Researcher: The target is YhcF, a GntR-family DNA-binding transcriptional regulator from Actinomycetes.

Target sequence: MLIRIDQTAAEPLYEQVASSVRRAIAVGEAAPGERLPVARDLAASLDLNVHTVLRGYQLLRDEGLIELRRGRGAVVTADASGRGRLQEALRDLVAEARRIGMGATELTALVTKEMH

Starting minibinder: SAIKEYIRLKRRLLAAARRGSMRGVKRNLRKLRRFAKRARKRESKETMRSLKFLFLFMVGQLANLMKKSGLDTPKNLKEVLRYAKKVLKVLRQ

Here is the predicted structure of the unmutated complex.
Amino acid sequence: MLIRIDQTAAEPLYEQVASSVRRAIAVGEAAPGERLPVARDLAASLDLNVHTVLRGYQLLRDEGLIELRRGRGAVVTADASGRGRLQEALRDLVAEARRIGMGATELTALVTKEMH
Amino acid sequence: SAIKEYIRLKRRLLAAARRGSMRGVKRNLRKLRRFAKRARKRESKETMRSLKFLFLFMVGQLANLMKKSGLDTPKNLKEVLRYAKKVLKVLRQ
Repeated sequence: MLIRIDQTAAEPLYEQVASSVRRAIAVGEAAPGERLPVARDLAASLDLNVHTVLRGYQLLRDEGLIELRRGRGAVVTADASGRGRLQEALRDLVAEARRIGMGATELTALVTKEMH
Repeated sequence: SAIKEYIRLKRRLLAAARRGSMRGVKRNLRKLRRFAKRARKRESKETMRSLKFLFLFMVGQLANLMKKSGLDTPKNLKEVLRYAKKVLKVLRQ
């Protein structure tokens, strides 16, 4: 199923909002240039505090998946699908590194070498 | 407003799932489809995109509640997915 918010889960609610939007972008339900719901409307629909939704949108902006502009709201960026794929690959890479006990310094060195 | 009417219909749908009524779930999904058809005729493209997003979030909430209420049989999930796709098709225009 596509999108979930579980107020009883350990994951912070703002991260659940962000994850739901990331999935929508990844599967093509949120296209570049599309506007996301106004934070107040999404919060009302999900019975969440508006600040929780705004924090989730801010995380997505920091990841380059959306733009936040006064008067325009939250808009999916032109390169969101490419950035979304990169973010998923990065999460997988980090998970594998952690599984074998590799630290951030060693992982960074490997990435730098590989990009040459 | 269309957003407020959507929220009321969503709450009825989720309440039906919470109380374990698959008949109630189906009935309210039909109501949502009729609402979506009316909104498509009357609302801006921006409002319809918002409704699309709000609906995508709701489908996840519905699936979770169906699991908690024991409604998550393969048959019931297939029916909900079929109806959800019909609603989404209307919202996408």

Modeller: All structures and binding effects here are computed, not measured.

Researcher: In binder helix 4, L88 grazes target E29 and R92 forms a salt bridge with it. Is L88Y/R92K favourable for binding?

Modeller: It is predicted to be neutral, so the starting design stays the parent. Y88 still only grazes E29, and K92 has no lasting contact, which suggests that this bridge is dispensable.

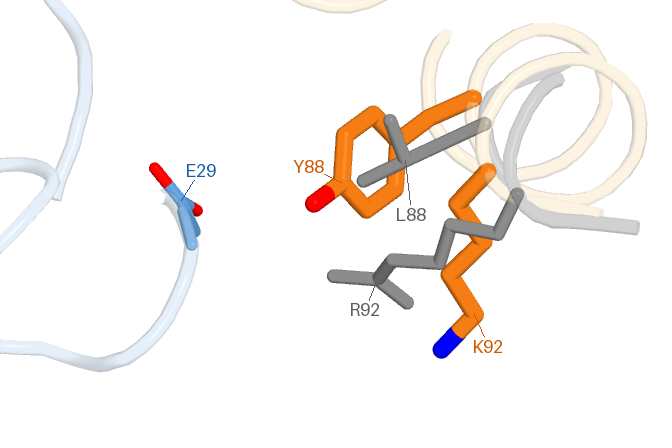
L88Y/R92K near target E29, with old side chains gray, new ones orange and target residues blue. Here and below, any dashes link polar atoms that lie close in one sampled model; the text follows the consensus of the predictions, so the two can differ.

Researcher: Binder I3, in helix 1, rests against target D41, while R92 pairs with target E29. After I3Y/R92Y, does the binder attach better?

Modeller: No, it is predicted to attach far less well, with no reliable placement on the target. A bulky ring may fit poorly, but neither tyrosine can be blamed alone.

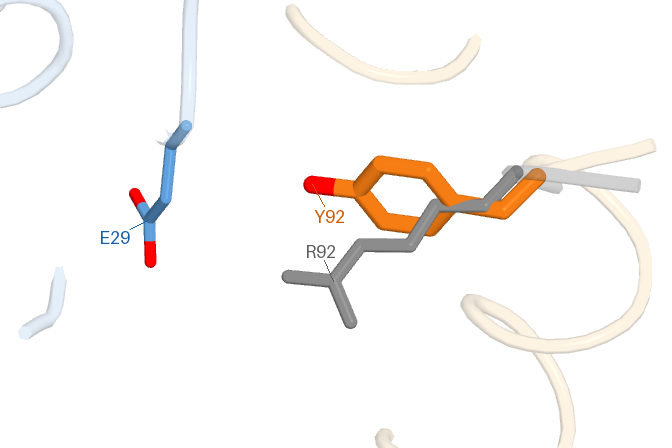
R92Y near target E29.

Researcher: Binder F57, in helix 3, nestles among target I3, S20, V21, L42 and L46. What does F57V do to affinity?

Modeller: Predicted affinity decreases sharply, and the bound arrangement becomes uncertain. Valine is hydrophobic but probably too short to fill this largely nonpolar pocket.

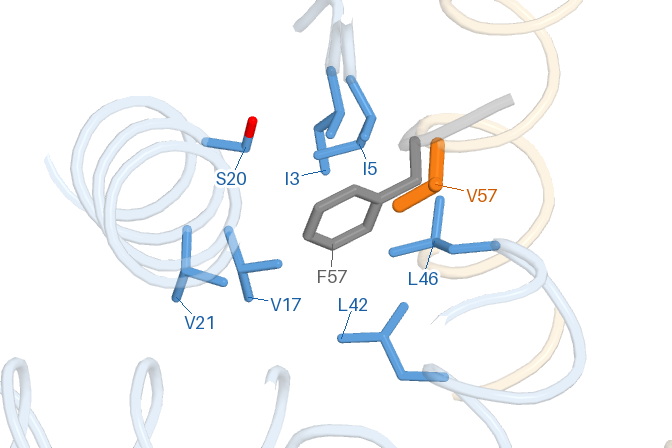
F57V among target I3, S20, V21, L42 and L46.

Researcher: F57N replaces the same pocket-filling ring. Does binding go up, down or stay flat?

Modeller: Far down in the prediction, with no convincing complex. Asparagine is smaller and polar, and burying its amide probably sacrifices hydrogen bonds to water.

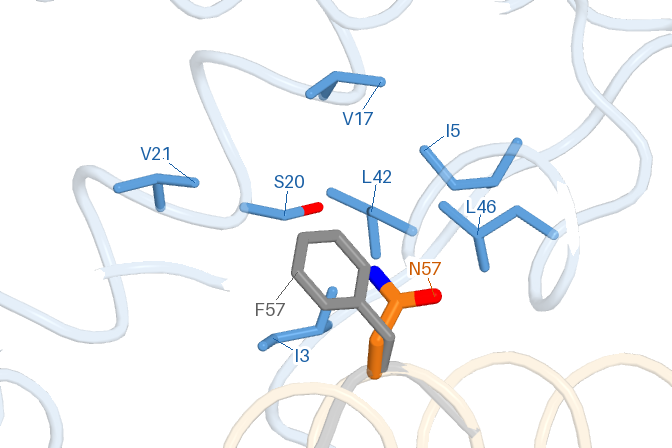
F57N laid onto the parent's pose, among target I3, V21, L42 and L46.

Researcher: Binder R11 and E46 form salt bridges with target D47 and R35 respectively, and F57 occupies the pocket. Is R11S/E46K/F57K a gain, a loss or neutral?

Modeller: A large predicted loss, without a dependable pose. Burying lysine could be enough, given the other F57 variants, but disrupting the bridges may contribute.

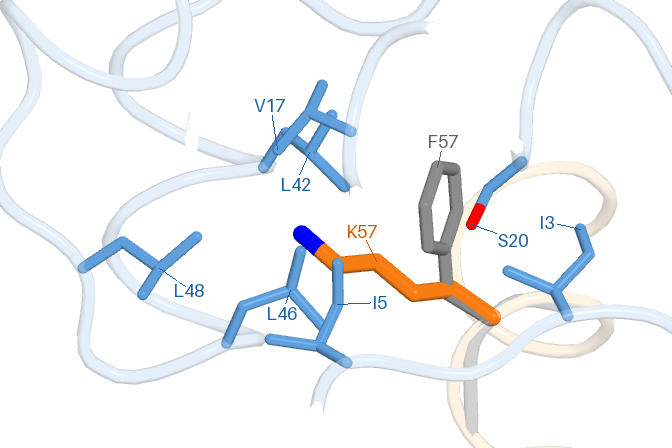
F57K laid onto the parent's pose, among target I3, I5, L42 and L46.

Researcher: Binder L54, in helix 3, lies against target P37 and L42. Does L54M improve affinity?

Modeller: No, predicted affinity is steady, and the parent stays. M54 touches target D41 and S45 instead. Binder F57 picks up target V17 and binder L81 reaches target L2, while binder I3 loses D41. These shifts may cancel out.

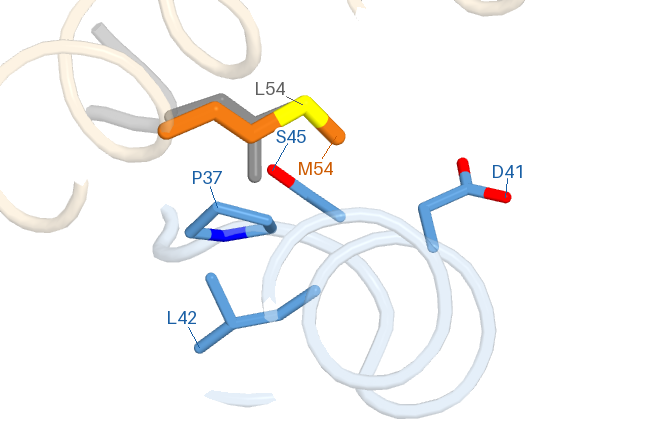
L54M beside target P37, D41, L42 and S45.

Researcher: Binder F53 covers target loop residues A30, L36 and P37. Is F53H favourable?

Modeller: No, it is predicted to be strongly unfavourable, leaving the binder's position unclear. Histidine keeps a ring, but is probably too polar for this patch.

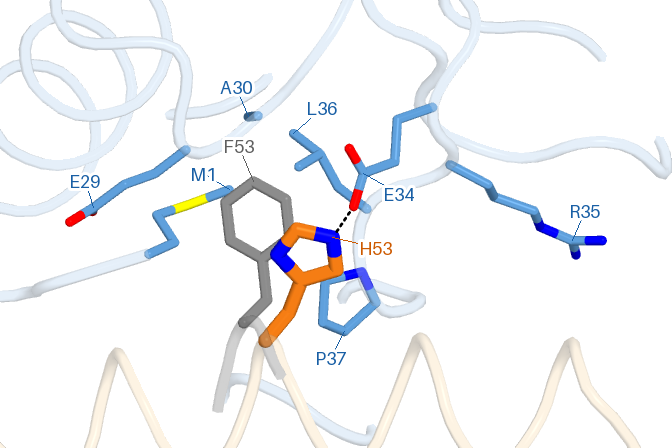
F53H beside target A30, L36 and P37.

Researcher: In helix 3, binder R49 leans on target E34, while N64 has no lasting contact. After R49E/N64D, does the binder attach better?

Modeller: Yes, it is predicted to attach better, and this becomes the parent. D64 forms a salt bridge with target R4. E49 hydrogen-bonds to the backbone of target R35, though it sits against the like-charged E34. The new bonds plausibly outweigh that repulsion, but neither substitution is isolated.

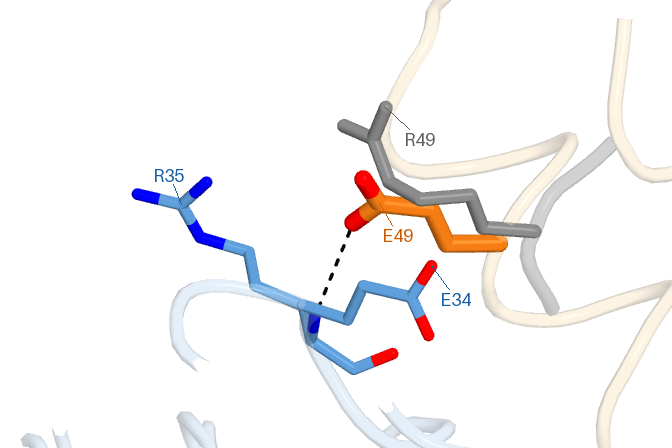
R49E beside target E34 and R35.

Researcher: Binder S50 touches target P37. What is the effect of S50Q on affinity?

Modeller: No discernible effect is predicted, so serine stays. Q50 reaches target R35 as well as P37, and binder R11 hydrogen-bonds to the backbone of target A44. The cost of ordering a flexible side chain may offset these additions.

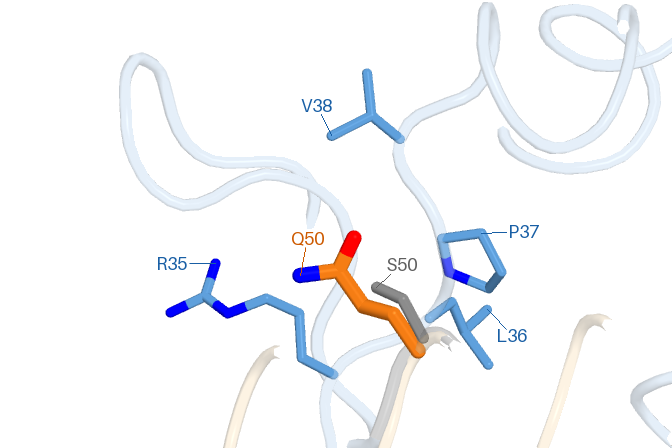
S50Q beside target R35 and P37.

Researcher: Binder L56 meets target I3 and E29. Up, down or flat for L56M?

Modeller: Modelled binding is flat, so leucine stays. Methionine keeps those partners and adds target M1, apparently doing much the same hydrophobic job.

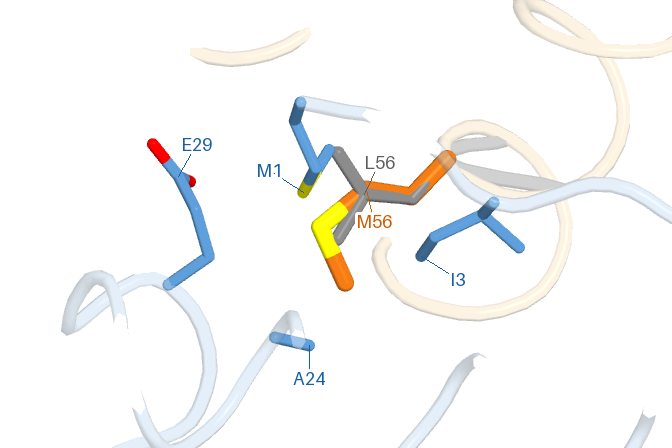
L56M beside target M1, I3 and E29.

Researcher: Binder F53 now contacts target A30, R35, L36 and P37. Is F53I a gain, a loss or neutral?

Modeller: A predicted gain, giving the new parent. I53 touches only L36 and P37, so a better fit may matter more than a wider reach. Taken with F53H, this suggests that the site needs hydrophobicity rather than a ring.

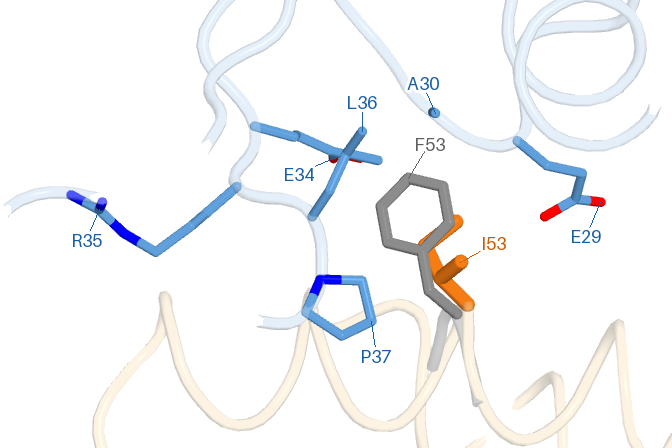
F53I beside target A30, R35, L36 and P37.

Researcher: Binder R11 now just brushes target A44 and D47, L54 sits against target P37 and L42, and L88 skims target E29. Does R11V/L54G/L88F improve affinity?

Modeller: No, predicted affinity drops steeply, and no trustworthy pose emerges. Glycine removes the hydrophobic side chain at 54 and may loosen the helix, although the other substitutions could share the blame.

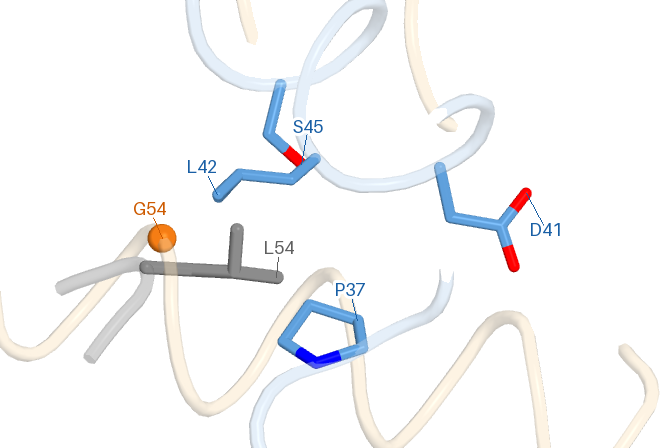
L54G beside target P37 and L42.

Researcher: Binder L65 and K67 in helix 3, and K85 in helix 4, make no persistent target contact. Is L65A/K67E/K85E favourable?

Modeller: Yes, it is predicted to be favourable, and all three carry forward. E67 joins D64 in pairing with target R4, and binder I53 gains target A30, while A65 and E85 stay unengaged. Charge matching around R4 is a likely reason, though E67's own share is unknown.

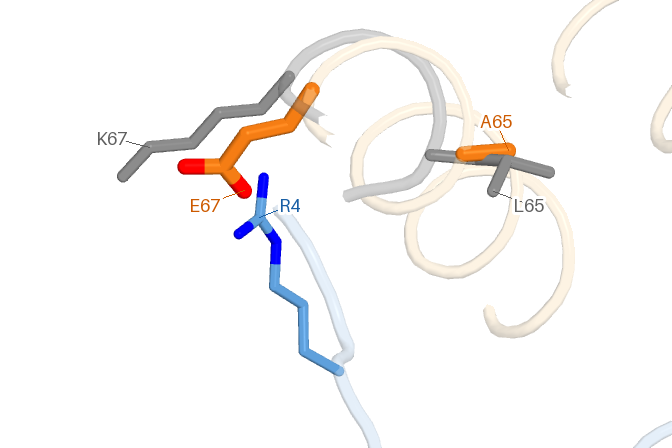
K67E and L65A with target R4.

Researcher: Binder K78, in helix 4, has no regular partner on the target. After K78R, does the binder attach better?

Modeller: No, it is expected to attach about as before, and the parent stays. Arginine keeps the charge and also finds no partner, so presumably little changes.

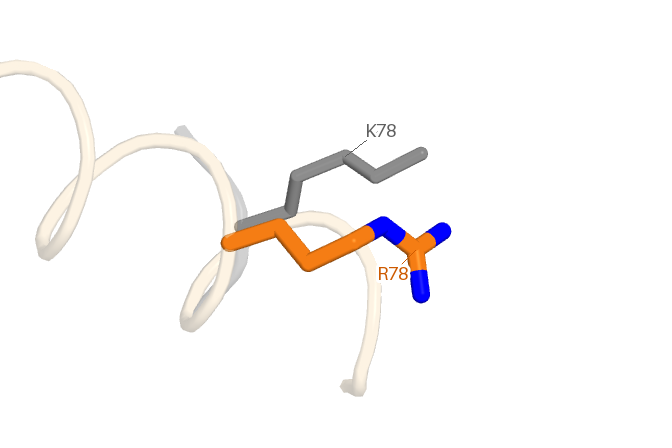
K78R, with no target residue close enough to draw.

Researcher: Binder M58, next to F57, makes no sustained target contact. How does M58G affect affinity?

Modeller: Computed affinity increases, making this the parent. G58 has no contact either, but binder I7 gains target A44, and binder K10 trades packing against target S45 for a hydrogen bond. Removing bulk might let helix 1 settle differently, though the contacts do not clearly explain the gain.

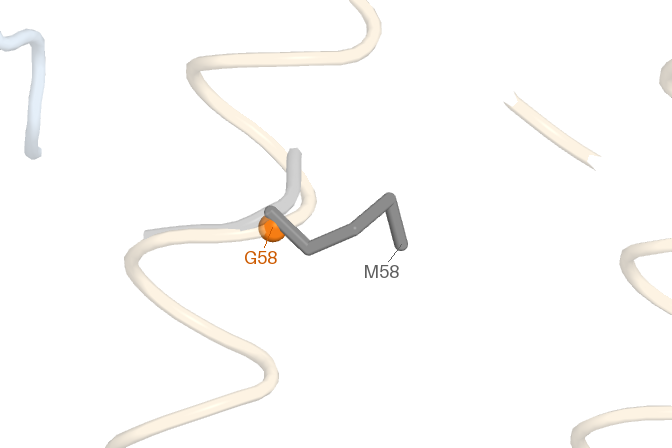
M58G, with no target residue near enough to show.

Researcher: Binder I7 lies against target A44 and S45, E46 touches target R35, and L77 has no stable contact. Up, down or flat for I7Y/E46K/L77F?

Modeller: Predicted binding goes far down. Y7 keeps its neighbours and hydrogen-bonds to the backbone of target D41, and F77 stays unengaged. However, K46 puts positive charge beside R35, and binder R11 loses its bridge to target D47. Electrostatics may be responsible, but the substitutions cannot be separated.

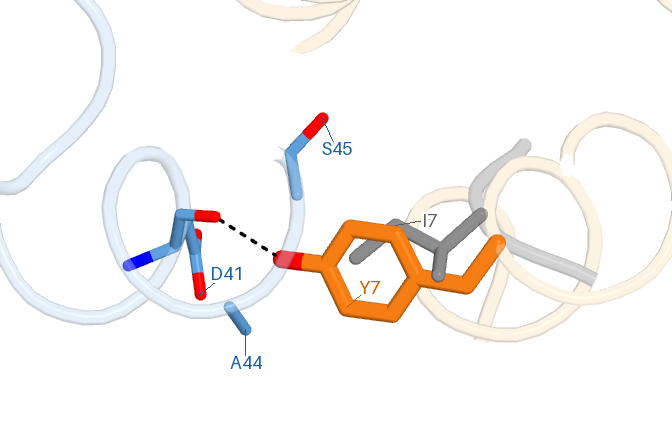
I7Y beside target D41, A44 and S45.

Researcher: Binder L81, in helix 4, lightly brushes target M1. Does L81E improve affinity?

Modeller: No, predicted affinity holds steady, so leucine stays. E81 makes no lasting contact, and the lost touch was probably worth little.

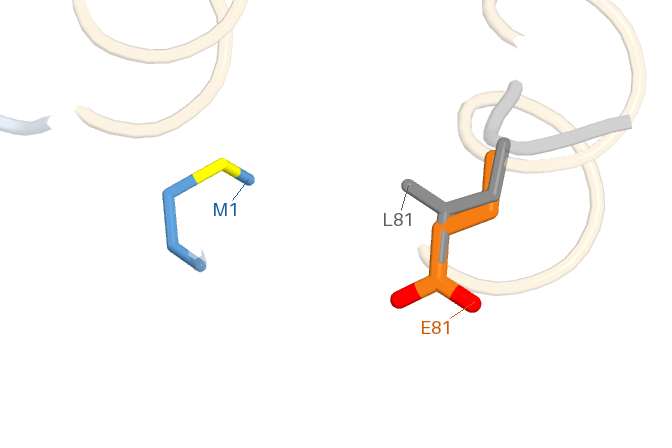
L81E near target M1.

Researcher: Which design ranks highest overall?

Modeller: The one carrying R49E/F53I/M58G/N64D/L65A/K67E/K85E. It is predicted to bind far better than the start, with a confidently modelled interface.

Its sequence: SAIKEYIRLKRRLLAAARRGSMRGVKRNLRKLRRFAKRARKRESKETMESLKILFLFGVGQLADAMEKSGLDTPKNLKEVLRYAEKVLKVLRQ

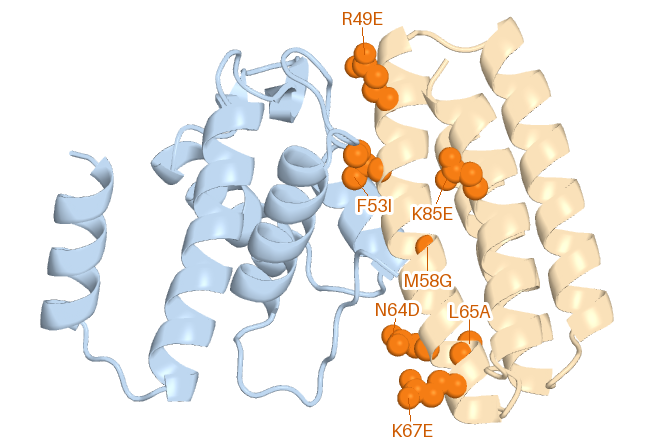
The final complex, with the target pale blue, the binder pale orange and side chains that differ from the start as orange spheres.

Researcher: What does this target want from a binder?

Modeller: The predictions favour a hydrophobic face on helix 3. Phenylalanine at 57 fills the pocket of target I3, I5, S20, V21, L42 and L46. Isoleucine at 53 suits the target loop around L36 and P37, while 54 and 56 each accept leucine or methionine.

Around that face, they favour acidic residues at 64 and 67 beside target R4, and E49 near the backbone of target R35, although each arrives with other substitutions. Binder K52 pairs with target E34, and helix 1 lines target D41, A44, S45 and D47 through binder I3, I7, K10 and R11. Glycine is preferred to methionine at 58, apparently indirectly.

Avoid small or polar residues at 57 and histidine at 53. Lysine at 46 and glycine at 54 also look risky for predicted binding, though that evidence comes only from combined substitutions.